# Designing a minibinder for A-type ATP synthase subunit D

The target is A-type ATP synthase subunit D from Candidatus Bathyarchaeota archaeon.

Target sequence: MATVELTAVPITREGLLKLRKRRTLALAILDLLQRDLDTLVKRFFSLVNEADRVRGELYDSLSEAYKLLSEAKAVLGSKRLKELSLSEFKTVFDVKVKEERMLGVRLISVWMPSMELAEVGSPAGQYDIFDTSAVLDEAVLKARDALRLIVKLAEINASIDGVVRAMQTTRRRINLIQYRFIPQIDNMMKYIESILEERAREDAVRLRILQGKRKGG

Starting binder sequence: DLDALIRAYKEDIELFKDFKRKVKKLAEGSGNEEVRIVAQLLLIAAERFAKYEEERFRILEEEERERDR

Predicted starting complex, target first:
């Protein structure tokens, strides 16, 4: 794209001046692109640092949710002897988990007064459900926080991808101008200067011959 | 400084694999359906997190190579 053919520029002083202007413009564009790259690099690290902060929050949320879930498992595991007398308890959990997954909201108190509490009716059943539900409620809340942070992290990663693509494009343009376009202009300028200097020497010799003929003559 | 970030993400990837293993064992060892479903939710979150960590790690490694050029 920035390639300049030697045959496209006339071998004249005007052609040389056009190449010098072109070189000056290329240097100005190079400076602008380097400033753009610096800005993109700063934004890249800003986004990476933001992702790092979100990473920390996400890890904390996942760790707390794991801790709460482990506590819930310990309580439910210790109640194995009660499972034989609480087959309805398993049915209640199946219904709660299914609807909680679909709705994303724990409305156990709403459903339990209508159906599940009426079927169980046991204080031991209510105690077990209350203790388990409270710990699982907190675990679900922390898991939802983690999901929110994952969406934010995905958004940040998409921004990082965009910035990296812009950086790569800018670097390619810088390299083309710096290592191909400017050297080609410099080589063309040297070539034209050499030819113009040779023409000046030939004219000087011709003038001496003409001056010698008039004096001889 | 870029090297420090790369090392931090590499360490986080290993910590995250350990977290996933622990959650998976928690899910497999539970007979309670609610515990298993919440554990599965955590596993999904953990897998998405690990994916983004690995992606950022690769991006940081590539940027380091470009700066050394």
């Amino acid at each position: 794209m920035a390639t300049v053919e030697l045959t496209a520029v006339p071998i004249t002083r005007e052609g040389l001046l056009k190449l010098r202007k072109r070189r000056t413009l290329a240097l100005a564009i190079l400076d602008l692109l380097q400033r753009d790259l610096d800005t993109l690099v700063k934004r890249f690290f800003s986004l990476v640092n933001e992702a790092d902060r979100v990473r920390g929050e996400l890890y904390d949320s996942l760790s707390e949710a794991y801790k709460l879930l482990s506590e819930a498992k310990a309580v439910l595991g210790s109640k194995r002897l009660k499972e034989l007398s609480l087959s309805e308890f398993k049915t209640v959990f199946d219904v709660k988990v299914k609807e909680e997954r679909m709705l994303g909201v724990r409305l156990i108190s709403v459903w339990m007064p209508s159906m599940e509490l009426a079927e169980v009716g046991s204080p031991a059943g209510q105690y077990d459900i209350f203790d388990t539900s409270a710990v699982l409620d907190e675990a679900v809340l922390k898991a939802r926080d983690a999901l929110r942070l994952i969406v934010k992290l995905a958004e940040i990663n998409a921004s990082i991808d965009g910035v990296v693509r812009a950086m790569q494009t800018t670097r390619r343009r810088i390299n083309l101008i710096q290592y191909r376009f400017i050297p080609q202009i410099d080589n063309m300028m040297k070539y034209i200067e050499s030819i113009l200097e040779e023409r000046a020497r030939e004219d000087a010799v011709r003038l001496r011959i003409l001056q010698g003929k008039r004096k001889g003559g | 400084d870029l090297d420090a970030l790369i090392r931090a993400y590499k360490e986080d990837i290993e910590l995250f694999k350990d977290f996933k293993r622990k959650v998976k064992k928690l899910a497999e060892g539970s007979g309670n359906e609610e515990v298993r479903i919440v554990a599965q939710l955590l596993l999904i979150a953990a897998e998405r997190f690990a994916k983004y960590e690995e992606e950022r790690f690769r991006i940081l490694e590539e940027e380091e190579r470009e700066r050394d050029r």

Every structure and outcome here is a computed prediction, and none has been checked by experiment.

## Trial 1

Problem: What does methionine in place of Arg56, on the binder's second helix, do to the design?

Solution: It ranks far better than the start. Arginine lies against the target's Ala51, Leu153 and Ile160 and hydrogen-bonds to Asn157, whereas methionine rests on Asn157 and Ile160. The binder also shifts, bringing its Leu42 against target Leu62 and Tyr66. A flexible, uncharged side chain probably suits this largely nonpolar patch better. This design becomes the parent sequence, the basis for further mutation and comparison.

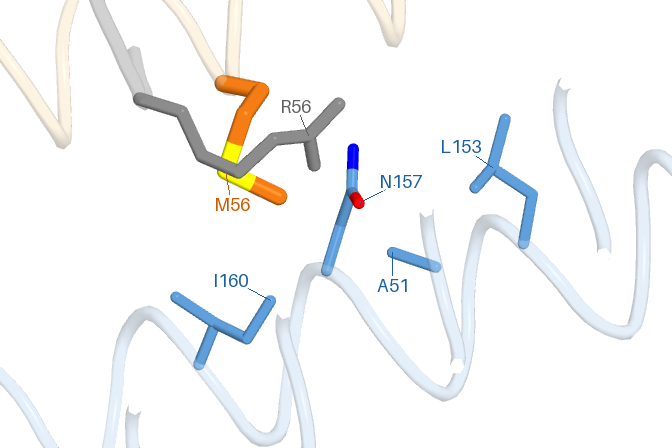
Methionine (orange) in place of Arg56 (gray), with target Ala51, Leu153, Asn157 and Ile160 in blue. The close-ups each come from a single predicted structure, whose polar contacts are dashed; the text goes by what most predictions agree on, which may be fewer bonds.

## Trial 2

Problem: How does alanine in place of Glu53, on the binder's second helix, fare?

Solution: The predicted effect is strongly negative. Glutamate forms a salt bridge with target Arg55, while alanine makes no lasting contact. The binder settles differently and picks up contacts along its first helix, but these apparently cannot replace the charge pair.

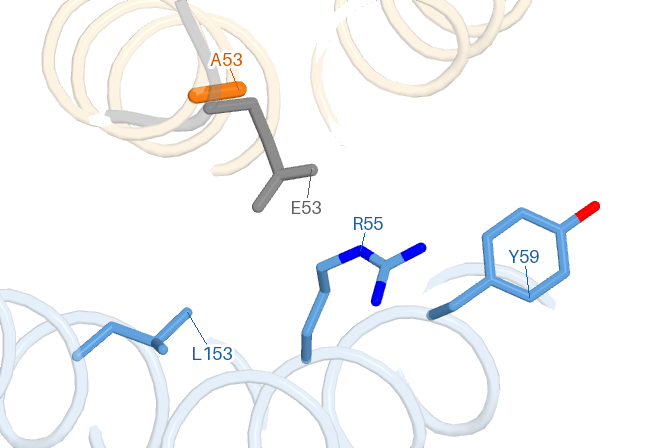
Alanine in place of Glu53, with target Arg55, Tyr59 and Leu153.

## Trial 3

Problem: What follows from asparagine in place of Leu60, late in the binder's second helix?

Solution: The variant comes out far behind in the prediction. Leucine sits against target Phe44, and a polar amide is probably a poor partner for that aromatic ring. The mutated binder cannot be placed reliably on the target, so its contacts are unknown.

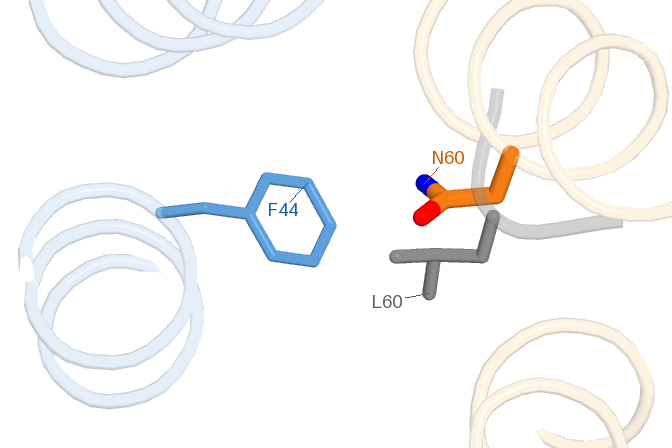
Asparagine in place of Leu60, with target Phe44.

## Trial 4

Problem: On the binder's first helix, what is the effect of histidine in place of Leu26?

Solution: This mutation is expected to reduce affinity. Histidine keeps leucine's contacts with target Tyr66, Leu69 and Lys73 and adds hydrogen bonds to Ser70 and Lys73. Those bonds may not repay the cost of taking a polar ring out of water.

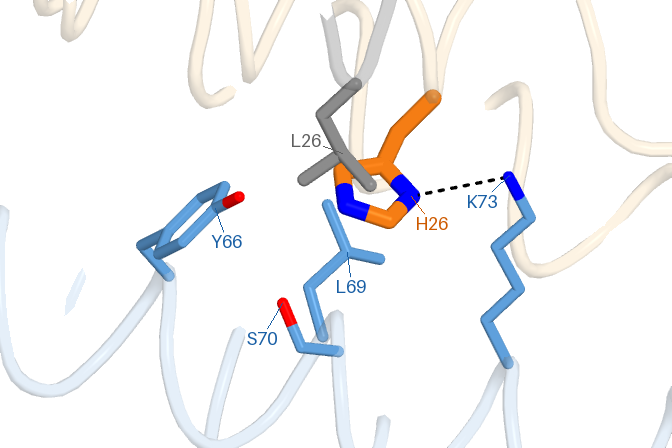
Histidine in place of Leu26, with target Tyr66, Leu69, Ser70 and Lys73.

## Trial 5

Problem: Where does isoleucine in place of Arg48, midway along the binder's second helix, leave the design?

Solution: It ranks worse. Arginine touches target Ile150 and hydrogen-bonds to the backbone of Val97 and Glu100. Isoleucine only leans on Val97. Its shorter side chain cannot donate hydrogen bonds, which plausibly accounts for the decline.

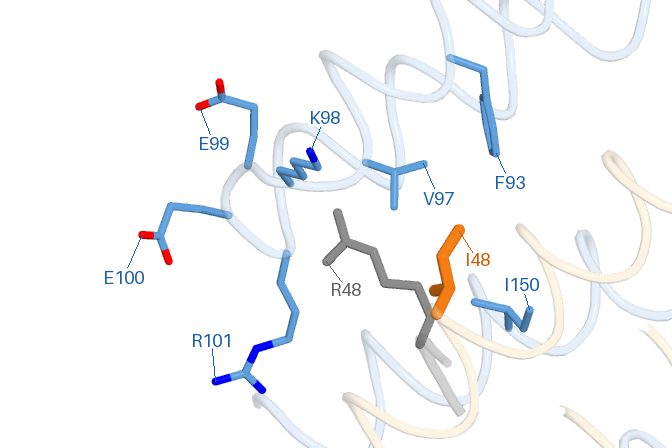
Isoleucine in place of Arg48, with target residues including Val97, Glu100 and Ile150.

## Trial 6

Problem: What happens with tryptophan in place of Phe16, on the binder's first helix?

Solution: The predicted effect is negative. Either ring meets target Tyr59 and Leu62, but the surroundings change: binder Phe49 trades target Leu62 for Ile150, and binder Phe19 leaves target Ser63. The larger ring may crowd its neighbours without finding a new partner.

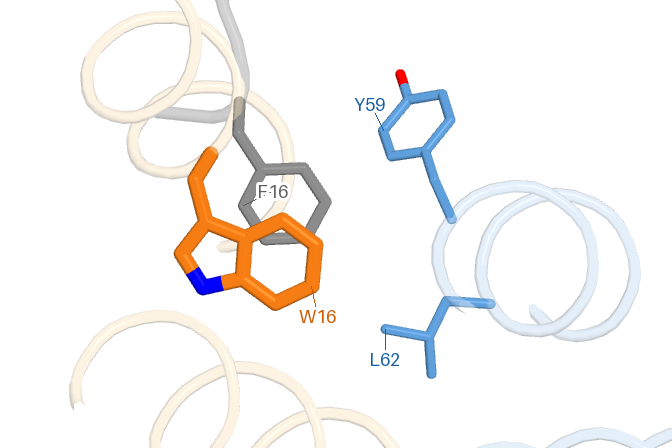
Tryptophan in place of Phe16, with target Tyr59 and Leu62.

## Trial 7

Problem: How does the design respond to methionine in place of Tyr52, on the binder's second helix?

Solution: It comes out ahead in the prediction. Methionine retains the contacts with target Ile150 and Ala154 and adds Leu153, although a backbone hydrogen bond to Asn157 disappears. Farther off, binder Val35 meets target Ala72. A pliable nonpolar chain may follow this aliphatic surface more closely than a rigid ring. The mutation joins Met56 in the parent sequence.

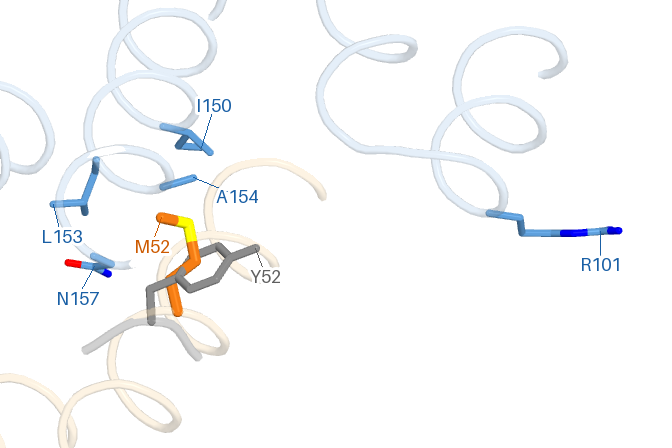
Methionine in place of Tyr52, with target residues including Ile150, Leu153, Ala154 and Asn157.

## Trial 8

Problem: What comes of aspartate in place of Leu42, on the binder's second helix?

Solution: The design ranks far worse. Leucine nestles among the target's Leu62, Ala65, Tyr66 and Leu69, and with aspartate no dependable bound arrangement emerges. Burying a charge in this hydrophobic patch is the likely obstacle.

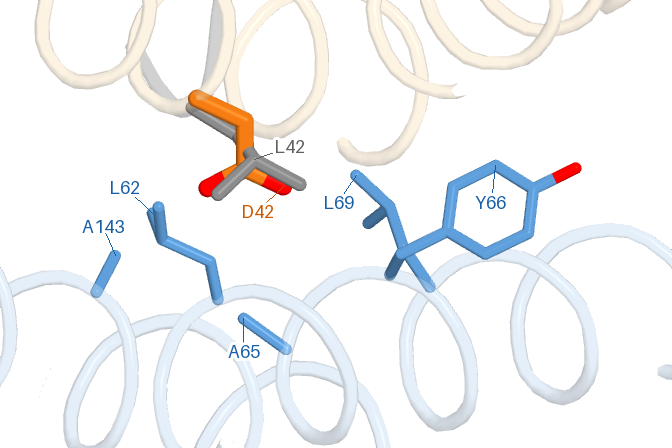
Aspartate in place of Leu42, overlaid on the parent's pose, with target Leu62, Ala65, Tyr66, Leu69 and Ala143.

## Trial 9

Problem: How does isoleucine in place of Leu26, on the binder's first helix, compare with the parent sequence?

Solution: The two rank about level, and the parent sequence stays. Isoleucine keeps target Leu69 and Lys73 but loses Tyr66. Remaining nonpolar seems to matter more here than preserving leucine's exact shape.

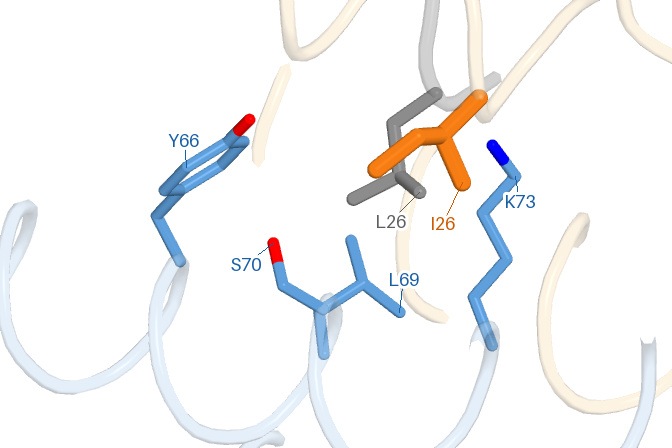
Isoleucine in place of Leu26, with target Tyr66, Leu69, Ser70 and Lys73.

## Trial 10

Problem: At the start of the binder's second helix, what does alanine in place of Glu33 do?

Solution: The predicted effect is neutral, and the mutation is not kept. Glutamate only grazes target Leu86, and alanine has no consistent partner, so there is probably little to lose at this edge of the interface.

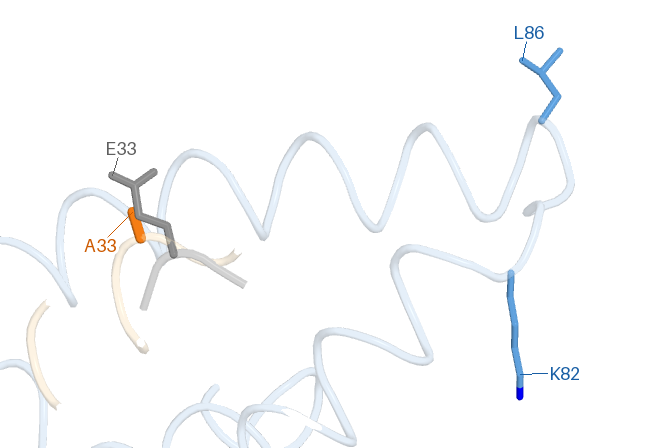
Alanine in place of Glu33, with target Lys82 and Leu86.

## Trial 11

Problem: What is the result of phenylalanine in place of Leu26, on the binder's first helix?

Solution: Predicted affinity is essentially unchanged, so leucine stays. The ring preserves the contacts with target Tyr66, Leu69 and Lys73 and also reaches Ser70. Taken with isoleucine and histidine, this suggests a site that accepts varied hydrophobic shapes more readily than polarity.

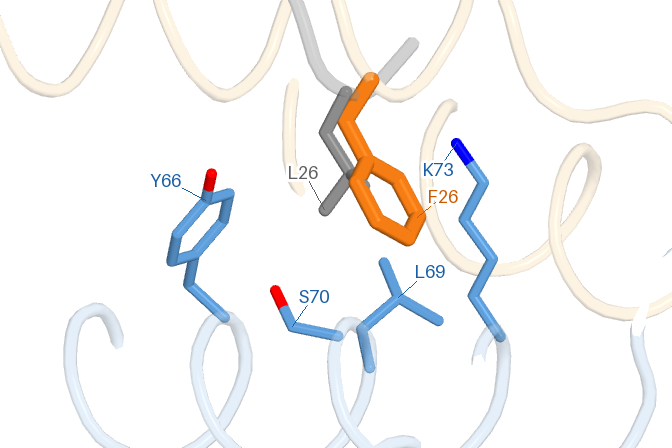
Phenylalanine in place of Leu26, with target Tyr66, Leu69, Ser70 and Lys73.

## Trial 12

Problem: Near the end of the binder's second helix, how does methionine in place of Glu63 perform?

Solution: It comes out behind in the prediction. Both side chains touch target Val164, but methionine exchanges the salt bridge to Arg171 for contact with Phe44. Binder Arg67 also parts from target Arg171. The charge pair appears to be worth more than the added nonpolar contact.

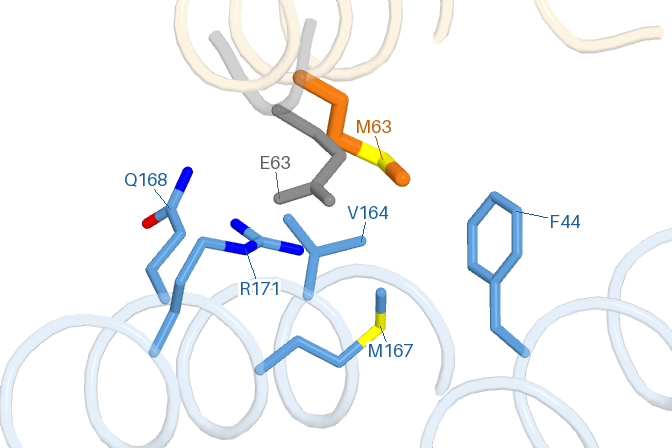
Methionine in place of Glu63, with target residues including Phe44, Val164 and Arg171.

## Trial 13

Problem: What does tyrosine in place of Glu34, early in the binder's second helix, mean for the prediction?

Solution: It is expected to reduce affinity. Tyrosine maintains glutamate's contacts with target Phe89 and Leu136 and adds a hydrogen bond to Asp137, while binder Val35 loses target Ala72. These changes do not clearly explain the result.

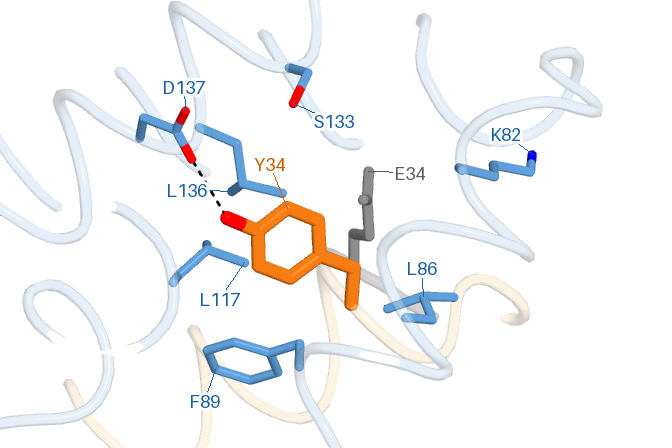
Tyrosine in place of Glu34, with target residues including Phe89, Leu136 and Asp137.

## Trial 14

Problem: How does arginine in place of Glu53, on the binder's second helix, rank?

Solution: It ranks far worse. The new side chain still lies against target Arg55, but two neighbouring positive charges replace the salt bridge, and binder Tyr9 loses its hold on that target residue. Repulsion probably contributes, though the alanine result suggests that removing the acid is very costly by itself.

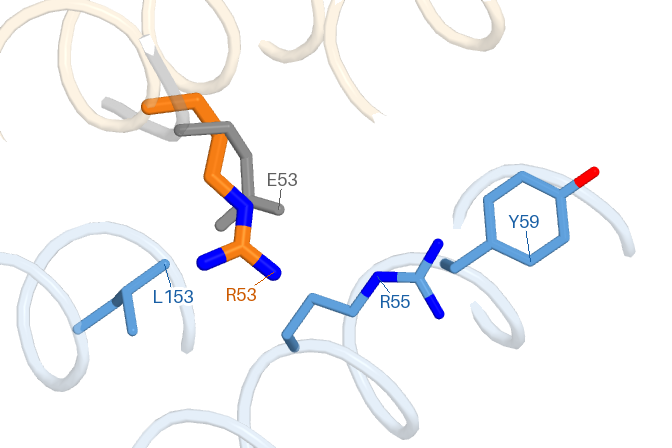
Arginine in place of Glu53, with target Arg55, Tyr59 and Leu153.

## Trial 15

Problem: What changes with glutamine in place of Tyr9, on the binder's first helix?

Solution: A large drop in affinity is expected. Tyrosine rests against target Arg55, which glutamine hardly reaches. Binder Asp12 also loses its salt bridge to that arginine and ends up near the target's negatively charged Asp52. The aromatic ring may hold the arginine where the binder's acids can pair with it.

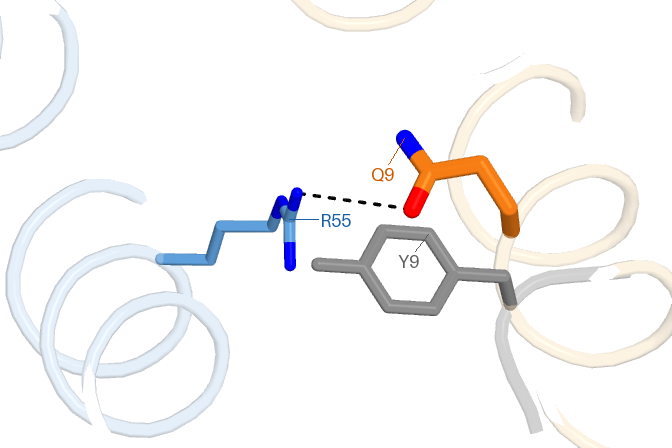
Glutamine in place of Tyr9, with target Arg55.

## Trial 16

Problem: What is the outcome of isoleucine in place of Glu63, late in the binder's second helix?

Solution: The predicted effect is negative. Like methionine, isoleucine contacts target Phe44 and Val164 and gives up the salt bridge to Arg171. Two differently shaped hydrophobic residues both fall behind, which points to the missing charge as the cause.

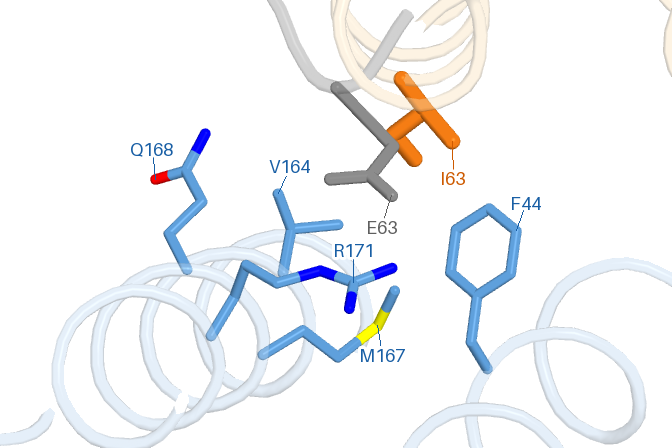
Isoleucine in place of Glu63, with target residues including Phe44, Val164 and Arg171.

## Trial 17

Problem: At the binder's amino terminus, how does leucine in place of Asp1 fare?

Solution: The variant comes out far behind in the prediction. Aspartate merely brushes target Phe45, whereas leucine settles against it. Binder Tyr9 and Phe49 gain interactions with target Arg55, and binder Val35 loses target Ala72. The contacts offer no good explanation for so large a decline.

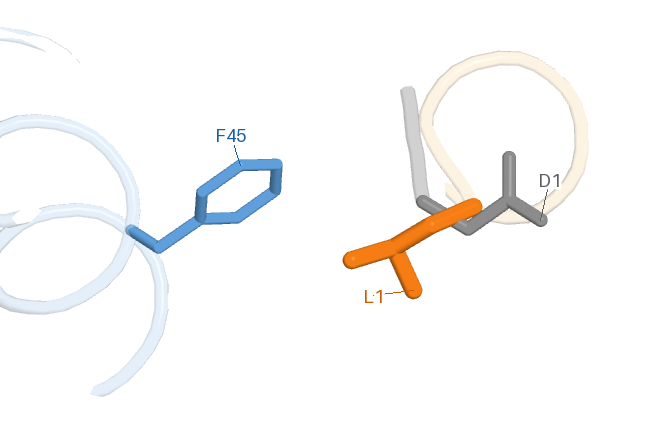
Leucine in place of Asp1, with target Phe45.

## Trial 18

Problem: What effect does alanine in place of Val38, on the binder's second helix, have?

Solution: The ranking is about the same, and the parent sequence is retained. Valine touches target Leu69, Leu136 and Val140, while the smaller alanine reaches only Leu69. The lost contacts seem to contribute little.

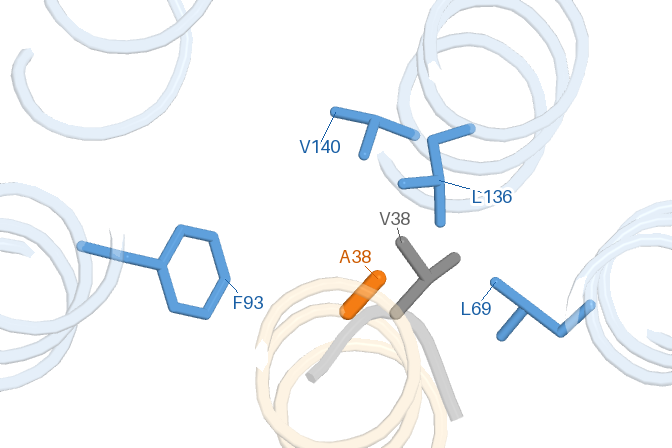
Alanine in place of Val38, with target Leu69, Phe93, Leu136 and Val140.

## What the target wants from a binder

The best design overall carries methionine in place of both Tyr52 and Arg56. It ranks far better than the start, and its interface is predicted with confidence.

Final binder sequence: DLDALIRAYKEDIELFKDFKRKVKKLAEGSGNEEVRIVAQLLLIAAERFAKMEEEMFRILEEEERERDR

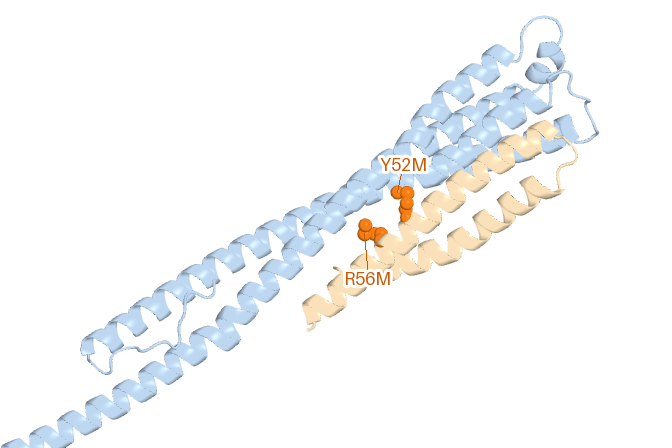
The final complex, with the target in pale blue, the binder in pale orange and the binder's changed side chains, Met52 and Met56, as orange spheres.

The predictions favor a nonpolar stripe laid along the target's helices. On the binder's second helix, Leu42 fills the patch around target Leu62 and Tyr66, Met52 and Met56 cover the stretch from target Ile150 to Ile160, and Leu60 meets target Phe44. On the first helix, position 16 prefers phenylalanine to tryptophan, and position 26 accepts leucine, isoleucine or phenylalanine.

They also favor matched partners for the target's polar groups: binder Glu53, Tyr9 and probably Asp12 around target Arg55, binder Glu63 opposite target Arg171, and arginine over isoleucine at binder position 48. Binder positions 33 and 38 each tolerate alanine.

The changes to avoid are putting polar or charged residues into the stripe and removing the partners of those two target arginines. Extra contact alone is a poor guide, since histidine at binder position 26, tyrosine at 34 and leucine at 1 all add interactions yet are expected to reduce affinity.